User: A tryptophan, met through both its ring and its backbone, marks a nanobody's modelled site on a RICIN domain-containing protein from Streptomyces.

Target: WPDNGKSNQHWAFQSTGDGYHTITCVGSGKVLDVAGSSTADGAPVVQSIADGRASQQWQLRPQTGGEFALANRNSGKVLDVKGGSTADGVALIQYRDVGSSNQRWTFQRVTG

Starting nanobody: DVQLVESGGGLVQPGGSLRLSCAASGRSISDLASGWFRQAPGKAREFVVAIYEDGSTLDAVSLEGRFTISRDNAKNTVYLQINSLRPEDTAVYYCASWDLSGRYRITGGGGSIYWGQGTLVTVSS

Folding the sequences together gives this model.
């Protein structure tokens, strides 16, 4: 989801081991997850109450140019912007890693 | 700010081994994830191996375990051990670090990785 500068668009990482992290939305206290713990391409990424399951754990895989892919522990698939859209509010999904720009992410530290 | 300085590159023969060093300053590497990338002549920079803040590692599948990352927190230094060197390993090797603490915006642009200036490894007979 594009950042609008409010705290509910900020994310925090917490290590869960083996290079994986939960990704918490600061505003809601919920973590990024895959609906129904699906392993399918196109499965929606949602926010869920943290419960330790593998679909809530993501590995930050460095790419060229300072970007990351975010690989789901349960499925091995990466966080993807559905349809390659740049519009705000576009749905997030998991999808097989094809190297496209809509599967690549950077992190900007929030001060304060 | 993190400053990274690589060393240990040079000319080696095929089948040999080499250890690269990446001295960090400005921050402790115990709080960072770190990794190595390489760029062969005429090719894009590629990921080699990473070590996360919890000590776990990720390596590029195509390199088949010939590359081992480690760190020495007391010396604030990250290492790359390269074994069974092949001519296709000839490249500039870059150290990199990234910080996963704190709060972040997740965006589609701009880098959060600190880079070294690189050290050249040449593998030839």
């Amino acid at each position: 989801w594009p950042d609008n500068g409010k705290s509910n668009q900020h994310w925090a990482f917490q290590s869960t081991g083996d290079g994986y992290h939960t990704i918490t939305c600061v505003g809601s206290g919920k973590v990024l997850d895959v609906a129904g713990s699906s392993t399918a391409d196109g499965a929606p990424v949602v926010q869920s109450i943290a419960d330790g399951r593998a679909s809530q754990q993501w590995q930050l895989r460095p790419q060229t140019g300072g970007e990351f892919a975010l690989a789901n522990r349960n499925s091995g698939k990466v966080l993807d912007v559905k349809g390659g859209s740049t519009a705000d509010g576009v749905a997030l999904i998991q999808y097989r890693d094809v190297g496209s720009s809509n599967q690549r992410w950077t992190f900007q530290r929030v001060t304060g | 700010d993190v400053q990274l300085v690589e060393s240990g590159g040079g000319l080696v023969q095929p089948g040999g081994s080499l250890r690269l060093s990446c001295a960090a300053s400005g921050r402790s590497i115990s709080d960072l994830a770190s990794g190595w990338f390489r760029q062969a002549p005429g090719k894009a920079r590629e990921f080699v191996v990473a070590i996360y803040e919890d000590g776990s590692t990720l390596d590029a599948v195509s390199l088949e375990g010939r590359f081992t990352i480690s760190r020495d927190n007391a010396k604030n230094t990250v290492y790359l051990q390269i074994n069974s060197l092949r001519p296709e390993d000839t490249a500039v090797y870059y150290c990199a670090s990234w910080d996963l603490s704190g709060r972040y915006r997740i965006t589609g642009g701009g880098g959060s990785i600190y880079w070294g200036q690189g050290t050249l490894v040449t593998v030839s007979s």

How do they meet?

Advisor: The nanobody's CDR3 runs along that tryptophan, target W11, and the target strand W105 to R109, while CDR2 sits by target S15 to H21. Numbering is sequential along each chain. All structures and binding changes here are computed predictions, not laboratory measurements. Each variant alters the incumbent, the best nanobody so far.

User: E53 hydrogen-bonds to target H21, and G102 grazes target R109. Does the E53H, G102M variant outperform the start?

Advisor: No, it is predicted to underperform badly. No reliable pose emerges, so contacts cannot explain why.

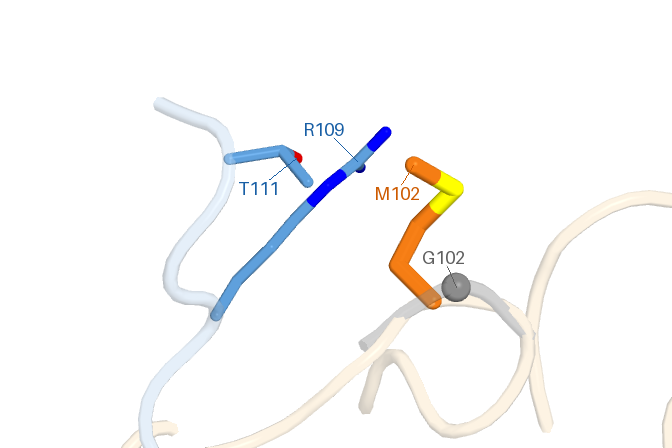
G102M near target R109 and T111, with the old side chain gray, the new orange and target residues blue. Dashes in these pictures mark polar contacts in a single prediction; only those that persist from model to model count as bonds in the text.

User: R103 touches target V26 and bonds to the V110 and G112 backbones, while G108 skims target T106. Is R103E with G108L harmful or helpful?

Advisor: Very helpful, the predictions suggest, and this becomes the incumbent. E103 loses the G112 bond, while L108 nestles against target V81, N102 and W105. Covering that largely nonpolar patch probably helps, though neither substitution is tested alone.

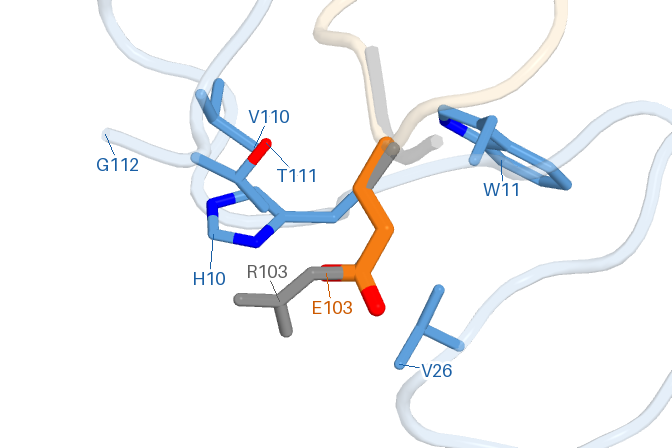
R103E near target V26, V110 and G112.

User: L58 rests on target Q59 and R61, and I113 on target G66 and F68. Does L58Y with I113L reduce binding?

Advisor: No, it increases predicted binding, and both carry forward. Y58 touches only R61 and L113 keeps the same partners, leaving the gain unexplained.

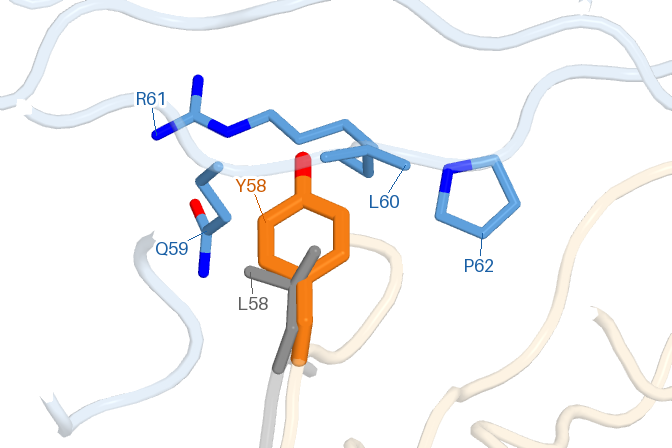
L58Y near target Q59 and R61.

User: E103 meets target V26 and V110, and I106 lies against target W11, W105 and F107. Does E103M with I106N tend to improve or spoil binding?

Advisor: It tends to spoil modelled binding severely. M103 keeps its contacts, but N106 retains only W105. A polar amide probably suits this aromatic cluster poorly.

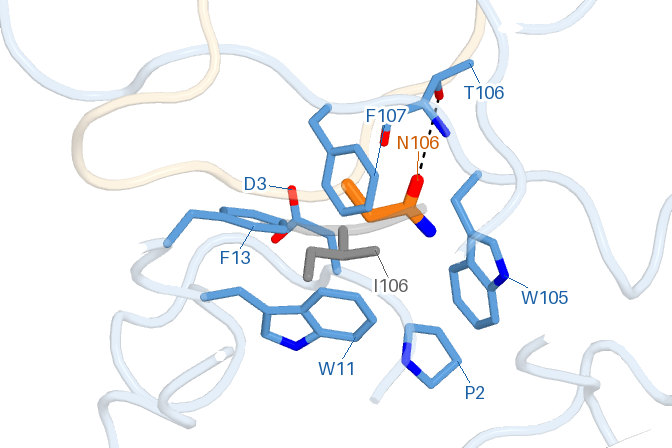
I106N near target W11, W105 and F107.

User: Y52 touches target G19, Q59 and L60, bonding to the L60 backbone, and S112 bonds to target F107's backbone. Determine whether Y52K with S112N retains, exceeds or falls short of the incumbent's binding.

Advisor: It falls far short in prediction, with no dependable pose. Losing the aromatic ring may contribute.

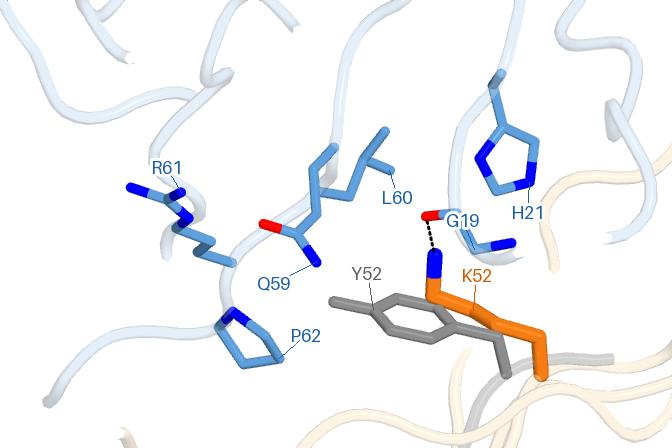
Y52K near target G19, Q59 and L60.

User: R105 pairs backbones with target Q108, and L108 covers target V81, N102 and W105. Hypothetically, would R105T with L108S make binding worse or better?

Advisor: Worse, as modelled. T105 keeps the pairing, but S108 merely brushes target T106, and binder G109 loses its backbone bond to target R104. Uncovering the nonpolar patch is the likely cost.

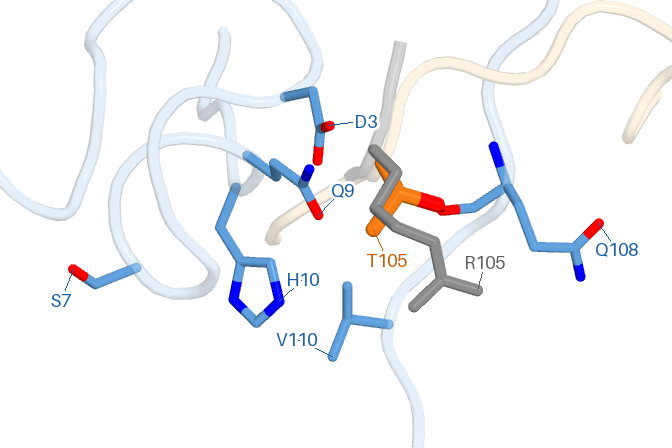
R105T near target D3, Q108 and V110.

User: A33 has no lasting target contact, and Y58 leans on target R61. Does the A33G, Y58L variant outperform the incumbent?

Advisor: Yes, it is predicted to outperform, and takes its place. G33 stays out of contact, the restored L58 touches R61, and binder D54 gains a hydrogen bond to target S15. The benefit may be indirect.

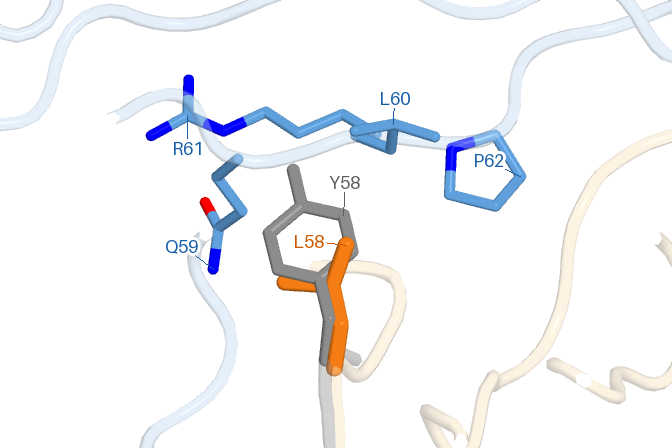
Y58L near target Q59 and R61.

User: D54 bonds to target S15 and the D18 and G19 backbones, while L100 sits among target F13, H21, L60 and F107. Is D54N with L100G harmful or helpful?

Advisor: Very harmful, by prediction. N54 only grazes its former partners, and G100 scarcely reaches F13. Lost hydrogen bonds and an emptied pocket could both matter.

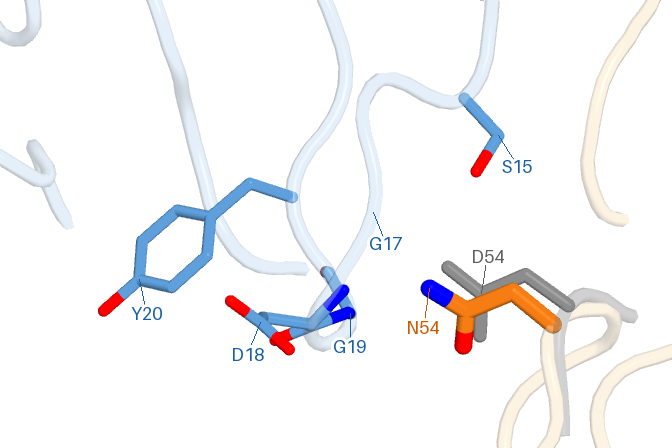
D54N near target S15, D18 and G19.

User: Y52 contacts target G19 and L60, and E103 target V26 and V110. Does Y52P with E103Q reduce binding?

Advisor: Yes, it reduces computed binding. Q103 preserves its contacts while P52 holds none, so the missing tyrosine seems the likelier cause.

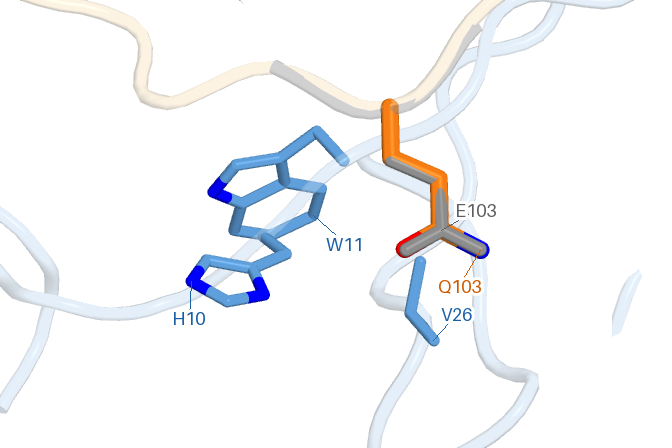
E103Q near target H10, W11 and V26.

User: Y52 hydrogen-bonds to target L60's backbone, and G102 skims target W11, A12 and R109. Does Y52F with G102R tend to improve or spoil binding?

Advisor: It seems to do neither in prediction, so the incumbent stays. F52 still touches L60, hinting that the hydroxyl is dispensable. R102 presses against the likewise positive R109, which loses its bonds to binder D99 and Y104.

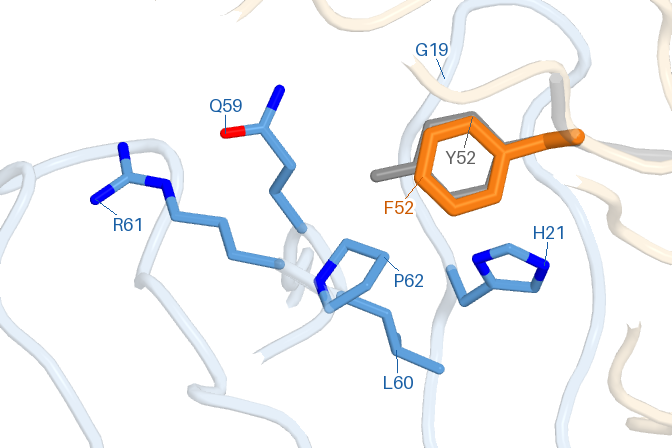
Y52F near target G19 and L60.

User: L100 occupies the target's F13 pocket, and G110 brushes target E67 and T106. Determine whether L100F with G110A retains, exceeds or falls short of the incumbent's binding.

Advisor: Predicted binding falls short. F100 adds target F68 and A110's backbone bonds to T106, but binder T107 and G109 each lose a bond to that threonine. The added bulk may shift the loop.

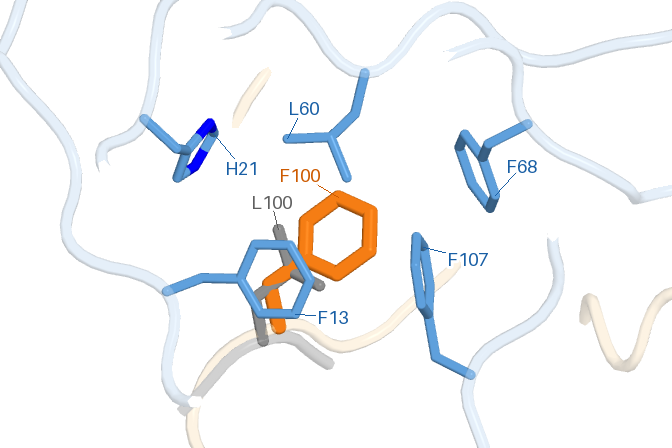
L100F near target F13, F68 and F107.

User: L100 fills that pocket, and S112 now only grazes target F107. Hypothetically, would L100K with S112V make binding worse or better?

Advisor: Much worse, as computed. V112 makes only glancing contact, and K100 loses target H21 and F107. A charge probably fits poorly in such nonpolar surroundings.

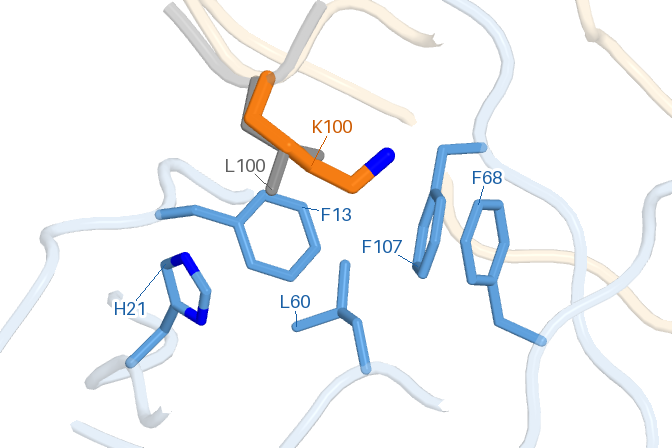
L100K near target F13, H21 and L60.

User: E53 bonds to target H21, and I106 meets the target's aromatic cluster. Does the E53H, I106Y variant outperform the incumbent?

Advisor: No, it is expected to underperform greatly. H53 loses the bond, Y106 adds target Q9, and binder T107 loses a bond to target T106. Both the missing carboxylate and crowding by tyrosine are plausible causes.

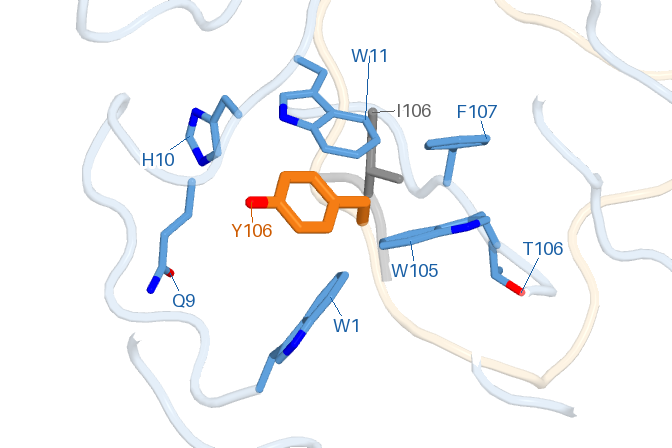
I106Y near target Q9, W11 and W105.

User: L58 touches target R61, and L100 target F13, H21, L60 and F107. Is L58I with L100F harmful or helpful?

Advisor: Very harmful to predicted binding. I58 trades R61 for target Q59, and F100 trades H21 for target F68. Shape apparently matters even among nonpolar side chains.

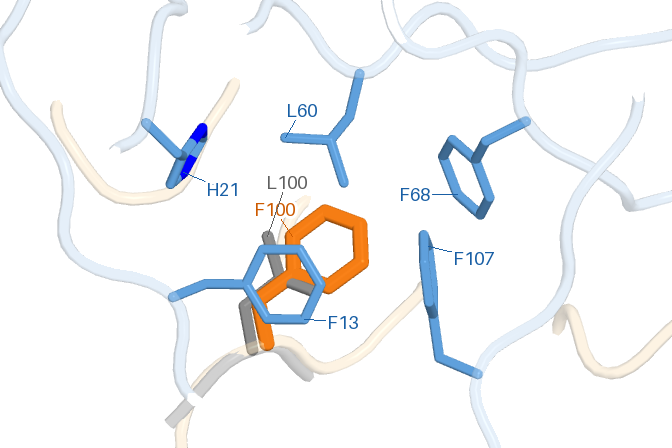
L100F near target H21, L60 and F68.

User: E53 bonds to target H21, while Y104 lies across target F13 and F107 to R109, hydrogen-bonding to R109. Does E53L with Y104W reduce binding?

Advisor: Yes, it sharply reduces modelled binding. L53 loses contact, and W104 keeps the packing without the R109 bond. Either missing hydrogen bond could be responsible.

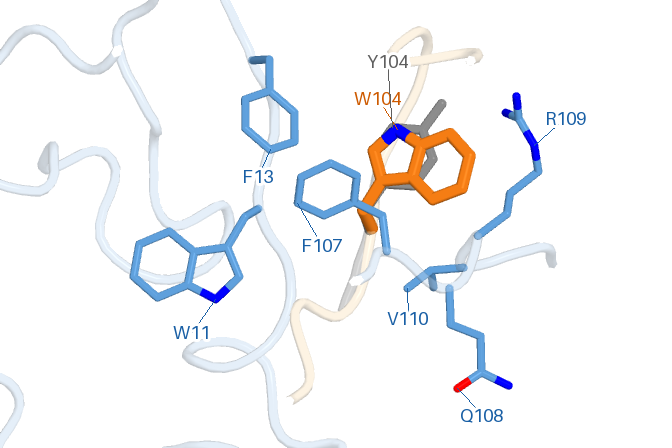
Y104W near target F13, F107 and R109.

User: L100 reaches target F107 in its pocket, and G110 skims target E67 and T106. Does L100Y with G110S tend to improve or spoil binding?

Advisor: It tends to spoil predicted binding. Y100 loses F107, S110 adds little, and binder T107 and G109 again lose bonds to T106. Larger residues may displace the loop.

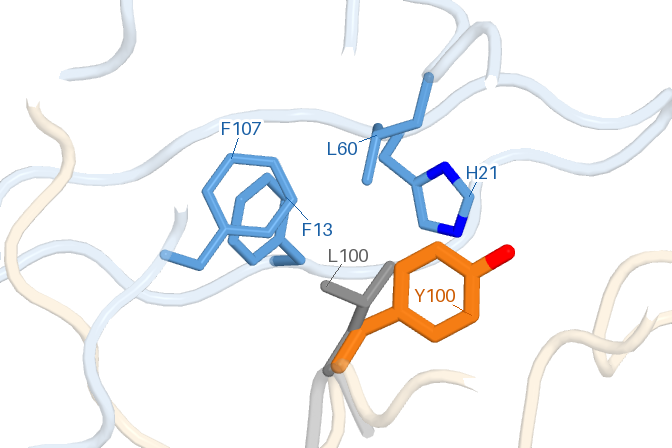
L100Y near target F13, L60 and F107.

User: D54 bonds to target S15, D18 and G19, and S56 to target G19's backbone. Determine whether D54P with S56D retains, exceeds or falls short of the incumbent's binding.

Advisor: It falls short, as modelled. D56 keeps its bond and packs against target D18 and G19, while P54 touches target S15 and G17 without hydrogen bonds. Those lost bonds, or the neighbouring acids, may explain it.

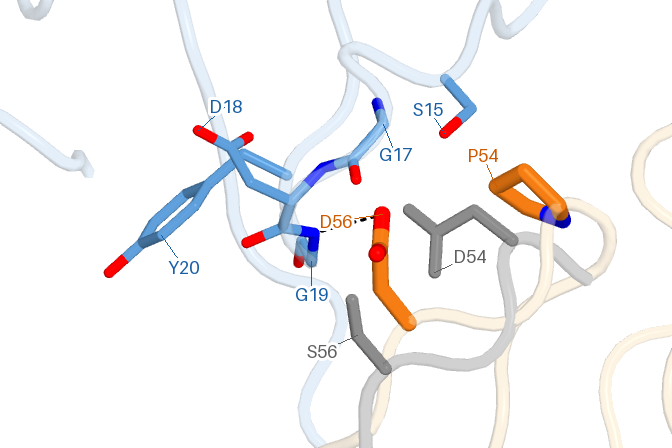
D54P and S56D near target S15, G17, D18 and G19.

User: Which design is best overall?

Advisor: The incumbent carrying A33G, R103E, G108L and I113L, with a confidently modelled interface and far better predicted binding than the start.

Its sequence: DVQLVESGGGLVQPGGSLRLSCAASGRSISDLGSGWFRQAPGKAREFVVAIYEDGSTLDAVSLEGRFTISRDNAKNTVYLQINSLRPEDTAVYYCASWDLSGEYRITLGGGSLYWGQGTLVTVSS

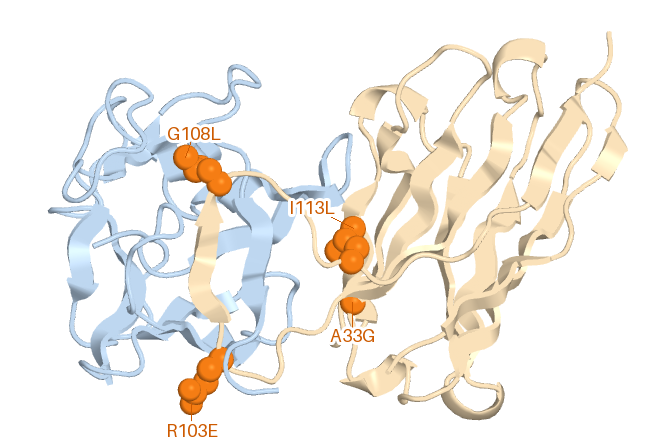
The final complex, target pale blue and binder pale orange, with side chains that differ from the start as orange spheres.

User: What does this target want from a binder?

Advisor: The predictions favor medium-sized aliphatic side chains in CDR3: L100 in the pocket of target F13, H21, L60 and F107, I106 against target W11, W105 and F107, and L108 over target V81 and W105. Backbone bonds from binder 103 to 105, 107 and 109 align the loop, and Y104 offers target R109 a ring and a hydroxyl. In CDR2, they favor an aromatic residue at 52 against target L60, with E53 and D54 hydrogen-bonding to target H21 and the S15 to G19 stretch.

Because substitutions come in pairs, each preference is an inference. The predictions argue against glycine, charge or aromatic bulk at binder 100, polar replacements at 106 or 108, enlarging G110, and giving up the acids at 53 and 54.